# Fitting a minibinder to a Rap1a immunity protein domain

How can a binder cover a helical surface where nonpolar side chains lie beside charged ones? It has to shield the oily patches from water while leaving each charge either solvated or paired. That is the problem posed by this site on a Rap1a immunity protein domain-containing protein from Hyphomicrobiales, which a 93-residue minibinder meets mainly with its strands and loops.

Target sequence: MKTPVLSATSSLAAVLLLSCFGNLALAEEPTFAKLQGMCRNEADPLQYGYCIGFVEAIALRIAHENKNCTFLQDFIDSTNGNLAFPDLIGDLDPKEYSKDAFGAVEKFFYSKGCS

Starting binder sequence: MKLEEKLKSFVEKILSKVKVPVIVVFAPGPEKYGMAAAIIMSEKNRATILLEGDEEVYLIIRNKKGKLLLKLTKPEDEISEEDIEKIAKAISS

Here is the predicted structure of the unmutated complex.
């Protein structure tokens, strides 16, 4: 990484362009299939990091709403637990989930008893 | 103020105090869920921020090995300058 905060550019979701005077372009809502592709792309730290962070944000919200969800509490509380999320999410059958990534991840976590 | 604009403003406050290079990714929340997320990645650390319903901030920061550095859940209007400094320090560590 070379310098100032702004090396993120993207056709996908990360549209932070300091070289522009301008407005940050709003990122598109990811489809679940796109999220899964990012979760499988370990070689691209931007996409892989997006996957981990995106899924962890939803996990944190659901775990806060349902304090009895031991599945998520175990992941949140363990060292490196969030590093399991890419495989868990990337391996799901997208036909069984909503097309939007937020809803799909929520459905997966709810299916583990966290509703 | 729209949810995404609030999140950008919150992230900008954090970035003003971060001491290391970072990549910032915004994940637009679907309007039907009332959420927006940002991921801030330094060389060693990843911060994940979810803003929900104009009110609650959920934040977790881990290093690349998964060790928890900071976890914070507060109403957005209760986040203090000290909180911002702690967040930026954890990202910069």
């Amino acid at each position: 990484m070379k310098t100032p905060v702004l090396s993120a550019t993207s056709s996908l979701a990360a549209v932070l362009l300091l070289s522009c005077f301008g407005n940050l372009a709003l990122a598109e809502e990811p489809t679940f299939a796109k999220l899964q592709g990012m979760c499988r792309n370990e070689a691209d730290p931007l996409q892989y990091g997006y996957c981990i962070g995106f899924v962890e944000a939803i996990a944190l919200r659901i775990a806060h709403e349902n304090k009895n969800c031991t599945f998520l509490q175990d992941f949140i509380d363990s060292t490196n637990g969030n590093l399991a999320f890419p495989d868990l999410i990337g391996d799901l059958d997208p036909k069984e989930y909503s097309k939007d990534a937020f809803g799909a991840v929520e459905k997966f976590f709810y299916s583990k008893g966290c509703s | 103020m729209k949810l995404e604009e609030k999140l950008k403003s919150f992230v900008e406050k954090i970035l003003s105090k971060v001491k290391v290079p970072v990549i910032v990714v915004f994940a637009p929340g679907p309007e039907k869920y009332g959420m927006a997320a940002a991921i801030i990645m330094s060389e060693k650390n990843r911060a994940t921020i979810l803003l929900e319903g104009d009110e609650e901030v959920y934040l977790i920061i881990r290093n690349k090995k998964g060790k928890l550095l900071l976890k914070l859940t507060k109403p957005e209007d209760e986040i203090s300058e000290e909180d911002i400094e702690k967040i930026a320090k954890a990202i910069s560590s």

All structures and effects on binding here are computed, not measured, and reflect a prediction model's assessment of the interface. Each trial makes one or two substitutions in the running best, initially the starting binder, and is compared with it.

## The first strand and the adjoining loop

Trial 1. Binder V24, in the first strand, rests against target L16. What does the longer side chain of V24L do?

Result: The predicted stability of the complex is about the same, and the substitution is not kept. Leucine only grazes target L18 and F21, apparently trading one nonpolar contact for others.

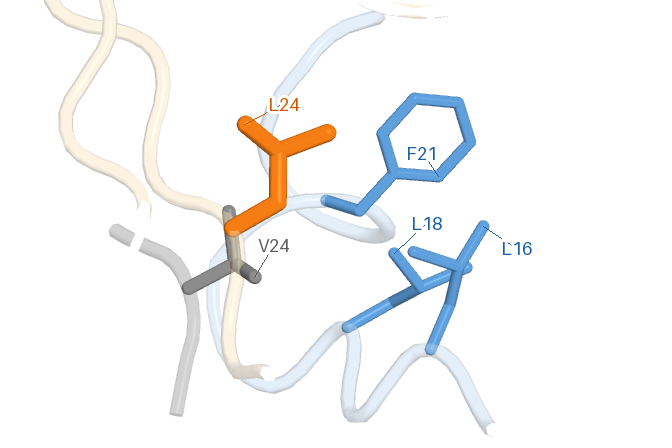
V24L near target L16, L18 and F21, with the old side chain in gray, the new one in orange and target residues in blue. These views use one predicted model apiece and draw its polar contacts as dashes; the text counts only contacts that most of the models share.

Trial 2. In the binder's loop, G29 lightly brushes target E29 and F102, while K32 forms a salt bridge with target D100. What follows from combining G29K and K32N?

Result: The pair is predicted to destabilize the complex and is dropped. No reliable binding arrangement emerges. Losing the salt bridge or glycine's backbone freedom could be responsible, but the two effects cannot be separated.

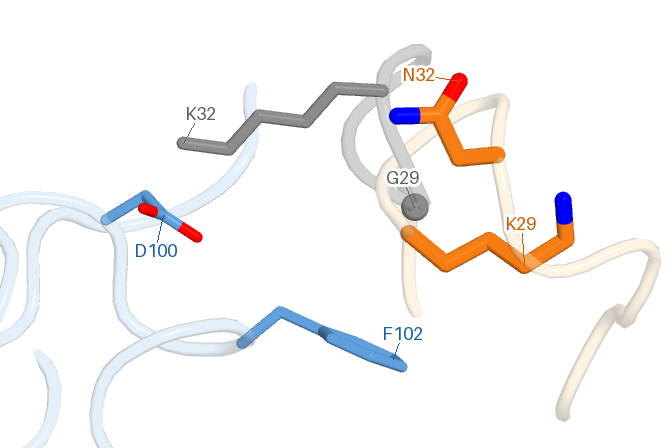
G29K and K32N with target D100 and F102.

## The third strand and the target's helical face

Trial 3. Binder L50, in the third strand, lies against target A57 and R61. How does the aromatic substitution L50F fare?

Result: L50F is predicted to destabilize the complex severely, so leucine stays. The binder cannot be placed with confidence. A rigid ring may be too bulky for the space against the target helix.

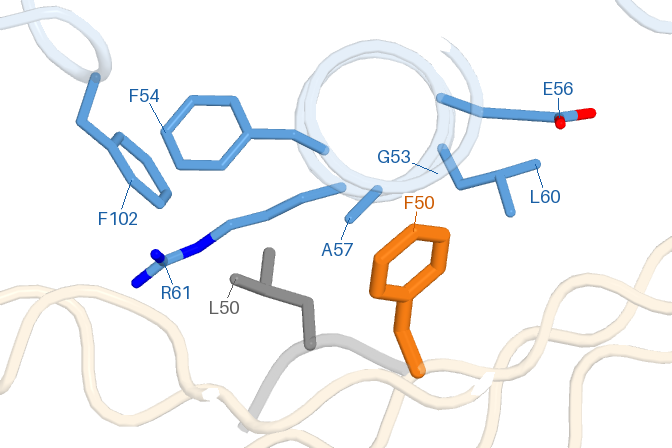
L50F among target residues including A57, L60, R61 and F102.

Trial 4. On the same strand, binder T48 sits over target G53 and A57. What happens with T48Y?

Result: Tyrosine is predicted to destabilize the complex and is set aside. Its contacts are uncertain. Glycine and alanine allow a strand to approach a helix closely, and a large ring plausibly obstructs that approach.

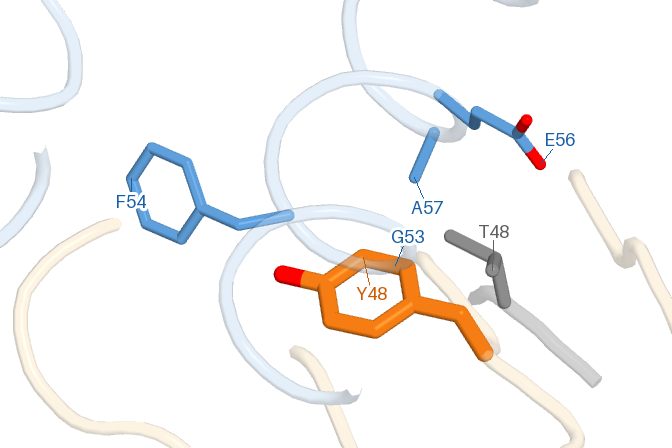
T48Y with target G53, F54, E56 and A57.

## The loop and the flanks of the sheet

Trial 5. The binder's loop residue P30 contacts target E29 and F102. What is the effect of P30Y?

Result: The complex is predicted to be about as stable as before, and proline stays. Tyrosine meets target F54, A57, I58 and F102 and hydrogen-bonds to the F54 backbone, while binder Y58 gains a hydrogen bond to target H64. However, the binder shifts: its A27 leaves target Y50 and F54, and its M35 leaves target F102. Gains and losses may cancel.

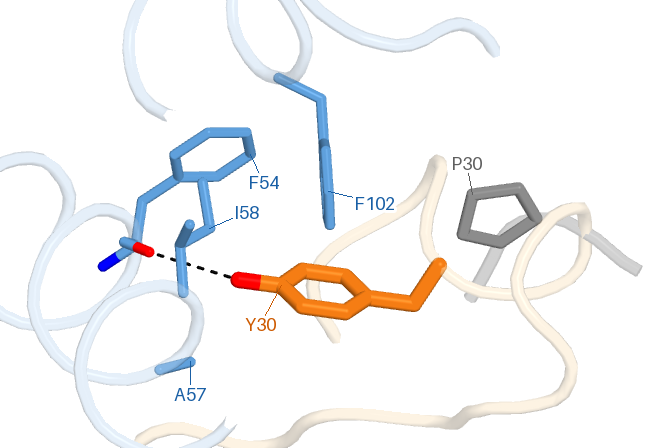
P30Y with target F54, A57, I58 and F102, the old binder overlaid on the new pose.

Trial 6. Binder R46, in the third strand, leans on target G49 and I52. What comes of exchanging its charge for a ring with R46F?

Result: Predicted stability hardly moves, so the running best is unchanged. In a shifted pose, phenylalanine retains the contact with target I52, but neither it nor binder M41 rests on target G49. The positive charge appears dispensable.

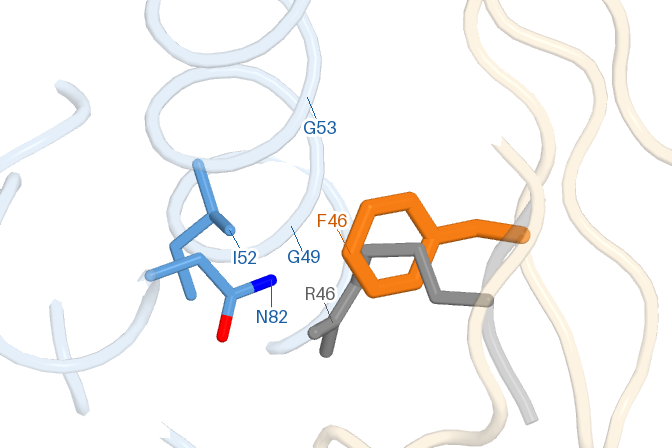
R46F with target G49, I52, G53 and N82.

Trial 7. Binder P28 ends the first strand against target A27, and binder P30 meets target E29 and F102. How does the complex respond to P28D with P30S?

Result: Together they are predicted to destabilize the complex, and neither is kept. There is no dependable pose to inspect. Removing both prolines might loosen the loop, or aspartate might be repelled by target E28 and E29.

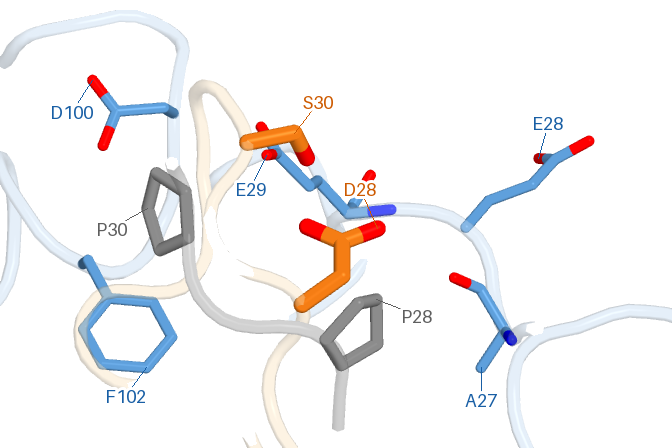
P28D and P30S overlaid on the earlier pose, with target A27, E28, E29, D100 and F102.

Trial 8. Binder V24 touches target L16 from the first strand. What difference does V24F make?

Result: The substitution is predicted to be roughly neutral and is not carried forward. The ring only skims target F21. Since valine, leucine and phenylalanine fare alike, nonpolar size seems to matter little here.

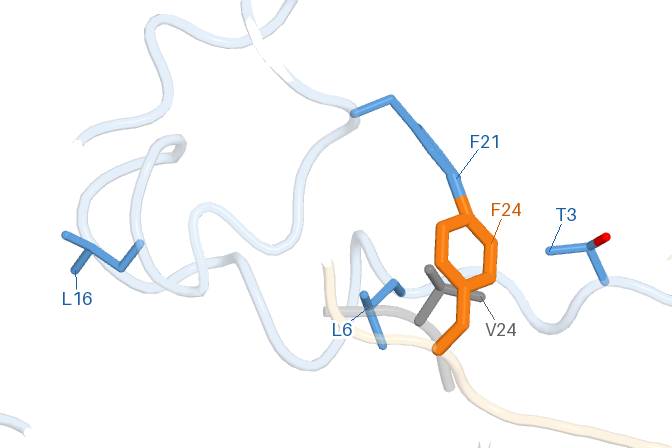
V24F with target T3, L6, L16 and F21.

Trial 9. Next along the strand, binder V25 lies against target Y50. What happens when V25E introduces a charge?

Result: No appreciable change in stability is predicted, and valine stays. Glutamate still contacts target Y50, perhaps through its methylene groups, while binder R62 loses its packing against target E56.

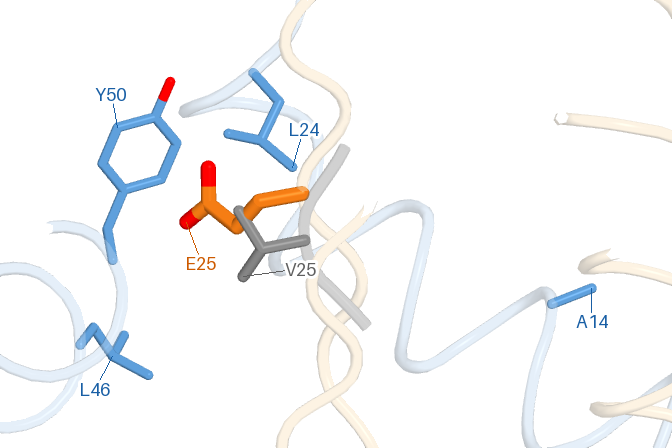
V25E with target A14, L24, L46 and Y50.

Trial 10. Binder P28 contacts target A27, and binder M35, in the second strand, contacts target R61 and F102. What do P28L and M35F do together?

Result: They are predicted to leave stability much as it is, and both are set aside. The binder shifts, with leucine brushing target A25, L26, E28 and E29, and phenylalanine resting on target F102 but not R61. The added bulk seems to rearrange contacts without improving them.

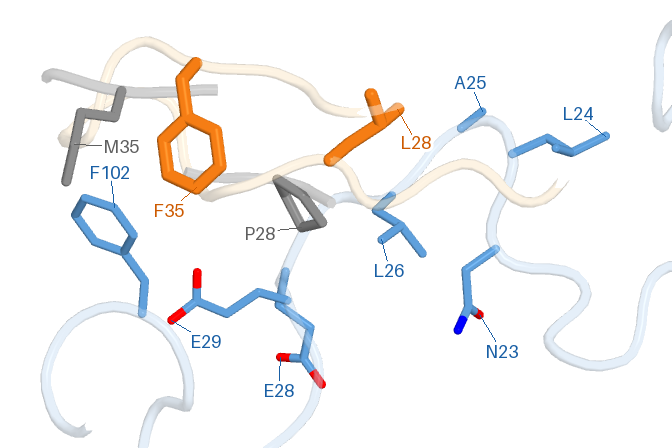
P28L and M35F near target A25, L26, E28, E29 and F102.

Trial 11. Binder F26, in the first strand, makes only glancing contact with target A27. How does the more flexible side chain of F26M fare?

Result: Methionine is predicted neither to stabilize nor to destabilize the complex noticeably, so phenylalanine stays. The new side chain settles against target L24, a contact that apparently adds little.

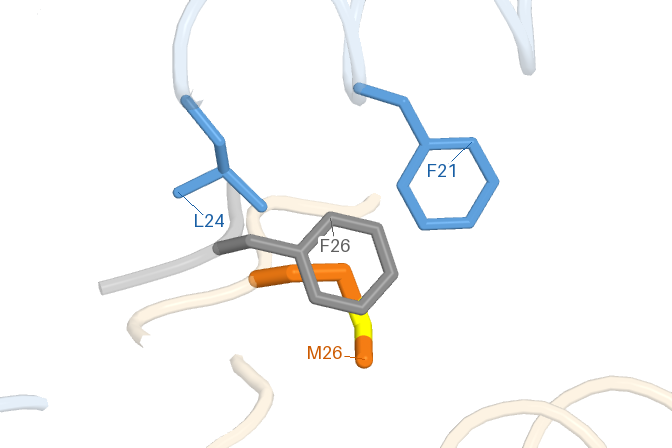
F26M with target F21 and L24.

## Across the strands of the sheet

Trial 12. Binder V25 rests on target Y50, while binder L59, in the fourth strand, just reaches target L60. What is the effect of V25E with L59F?

Result: This combination is predicted to destabilize the complex and is dropped. Because V25E alone is about neutral, suspicion falls on L59F or on the pairing. With the binder's placement uncertain, contacts offer no explanation.

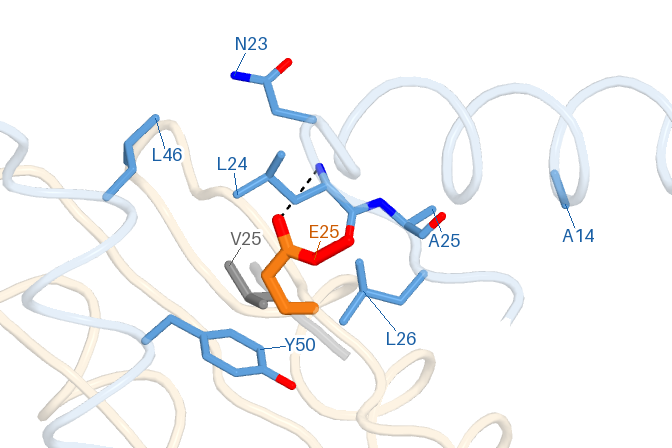
V25E among target residues including L24, L26, L46 and Y50.

Trial 13. Binder L50 sits against target A57 and the positively charged R61. What does an acid do here, in L50E?

Result: Glutamate is predicted to destabilize the complex, and leucine again stays. No trustworthy pose results. Partly burying a charge may cost more than pairing with target R61 could repay. Taken with L50F, this suggests that both leucine's shape and its nonpolar character matter.

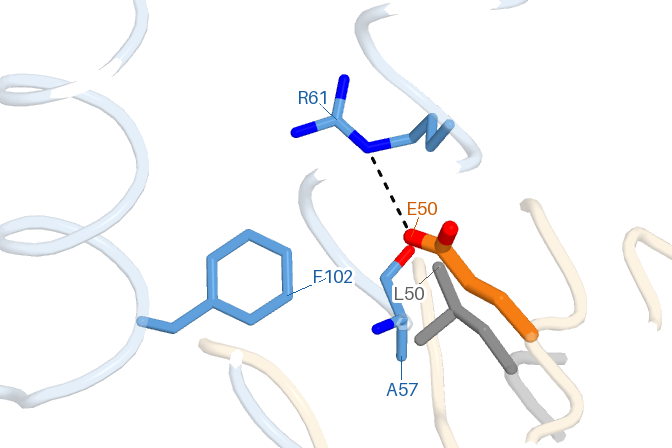
L50E with target A57, R61 and F102.

Trial 14. Binder V22, in the loop before the first strand, grazes target V5, and binder P28 contacts target A27. What follows from V22S with P28I?

Result: The pair is predicted to stabilize the complex, and this variant becomes the running best. Serine has no consistent target partner, and isoleucine only brushes target F102. These contacts do not explain the gain, and this trial alone cannot assign it to either substitution.

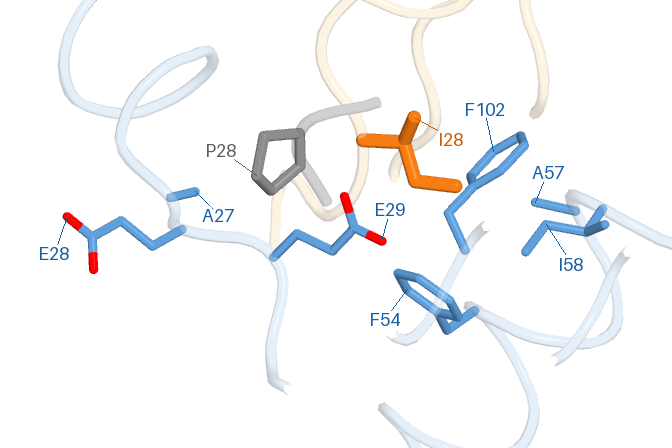
P28I near target A27, E28, E29 and F102.

Trial 15. Binder T48 faces target G53 and A57 from the third strand. What happens when T48A shortens it?

Result: Alanine is predicted to stabilize the complex greatly and joins the running best. It keeps both contacts, and others appear: binder Y33 with target D100, binder A37 with target F102, and binder I39 with target F54. Removing threonine's branch and hydroxyl probably lets the sheet seat more snugly, consistent with the opposite outcome for tyrosine.

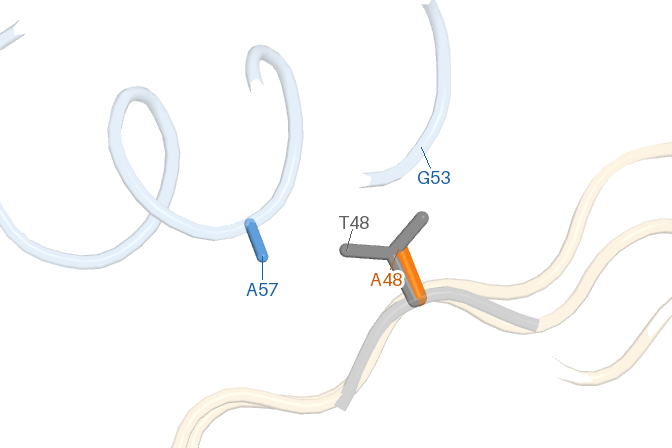
T48A with target G53 and A57, the old binder overlaid on the new pose.

Trial 16. In the running best, the binder's loop residue S22 lightly touches target L18. What does returning to valine with S22V do?

Result: The reversal is predicted to stabilize the complex and is carried forward. Valine makes no persistent target contact, so the interface supplies no clear reason. The outcome suggests that P28I provides the gain in trial 14, although T48A is now also present.

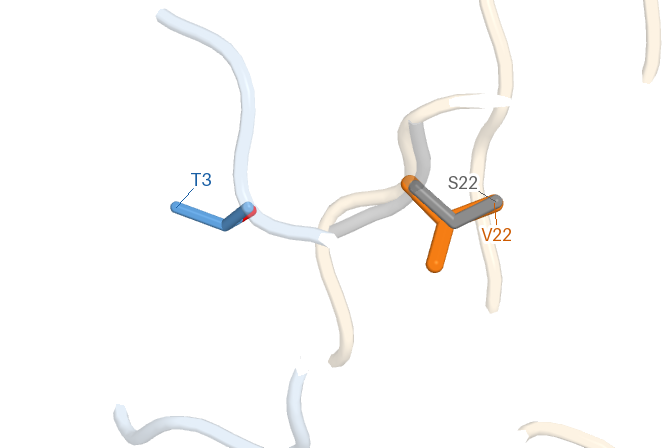
S22V with target T3, the old binder overlaid on the new pose.

Trial 17. Binder A27, in the first strand, nestles among target P30, Y50, F54 and F102, while binder A48 covers target G53 and A57. How do A27V and A48L fare together?

Result: Enlarging both is predicted to destabilize the complex, so the alanines stay. Valine meets target Y50, G53 and F54, and leucine meets target E56 and A57. As the pose shifts, binder I23 moves from target L46 to P45. Binder P30 and Y33 lose their packing with target D100, though Y33 gains contact with target F102 and a backbone hydrogen bond to target R61. Crowding at binder position 48 would fit the other variants there, but A27V may contribute.

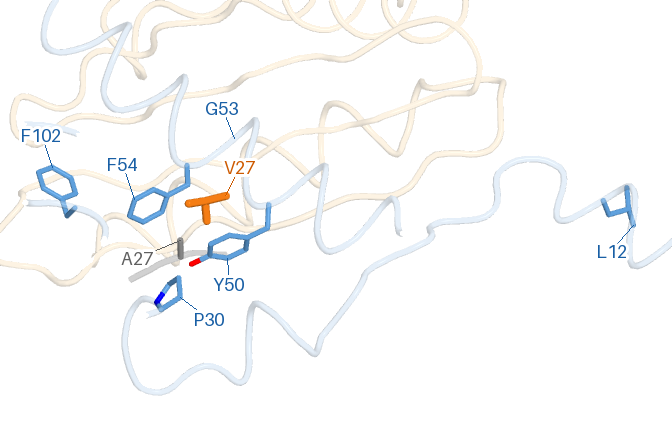
A27V near target P30, Y50, G53, F54 and F102.

Trial 18. Binder A37, in the second strand, touches target F102. What is the effect of the larger, branched side chain of A37I?

Result: A37I is predicted to stabilize the complex and is kept. Isoleucine reaches target F54, A57 and I58 as well as F102. Binder Y33 gains contact with target F102, while binder A27 loses target Y50. The likely benefit is filling a nonpolar hollow that alanine leaves partly empty.

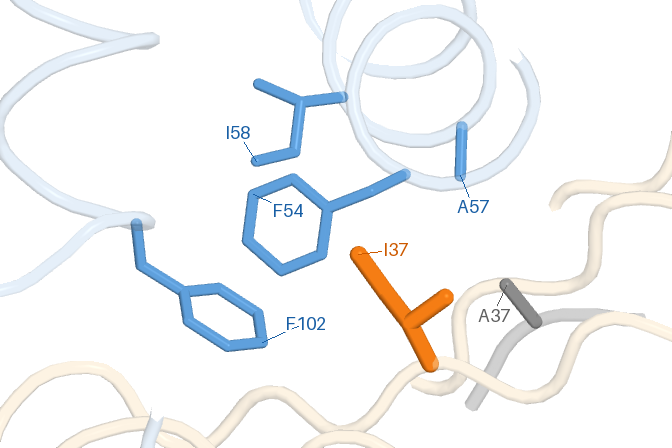
A37I with target F54, A57, I58 and F102.

## The whole interface

The best design overall comes from trial 18 and differs from the start by P28I, T48A and A37I. Together these are predicted to stabilize the complex greatly, and the interface is modelled with confidence.

Final binder sequence: MKLEEKLKSFVEKILSKVKVPVIVVFAIGPEKYGMAIAIIMSEKNRAAILLEGDEEVYLIIRNKKGKLLLKLTKPEDEISEEDIEKIAKAISS

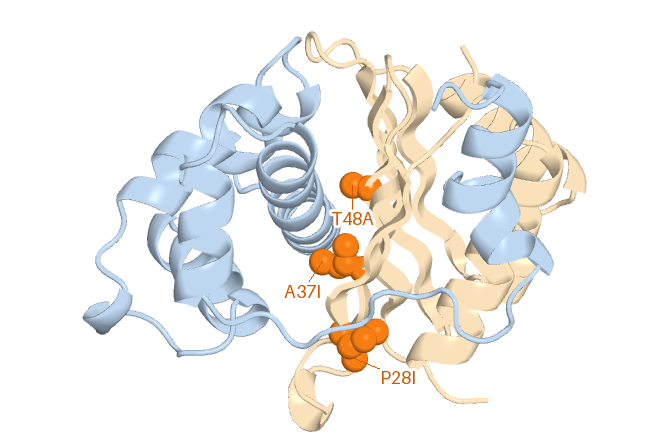
The final complex, with the target in pale blue, the binder in pale orange and side chains that differ from the start as orange spheres.

The predictions favor a sheet whose side chains match the relief of the target helix. That means a small alanine at binder position 48, over target G53 and A57, and a larger isoleucine at binder position 37, against target F54, A57, I58 and F102. Leucine suits binder position 50, beside target A57, I58 and R61. Isoleucine also appears favored at binder position 28, where in the final model it contacts target A27 and forms a backbone-to-backbone hydrogen bond with target E28.

Around this center, binder A27, M35 and I39 add nonpolar packing. Binder Y33 hydrogen-bonds to target D100, and binder E52, R62 and K71 form salt bridges with target R61, E56 and D77, respectively, though no trial tests these polar pairs directly. The single substitutions at binder positions 24, 25, 26, 30 and 46 make little predicted difference.

The predictions argue against bulk at binder position 48, a ring or an acid at position 50, and the paired polar substitutions tried across positions 28 to 32. They favor small side chains where the target helix comes close, and nonpolar volume where it leaves room.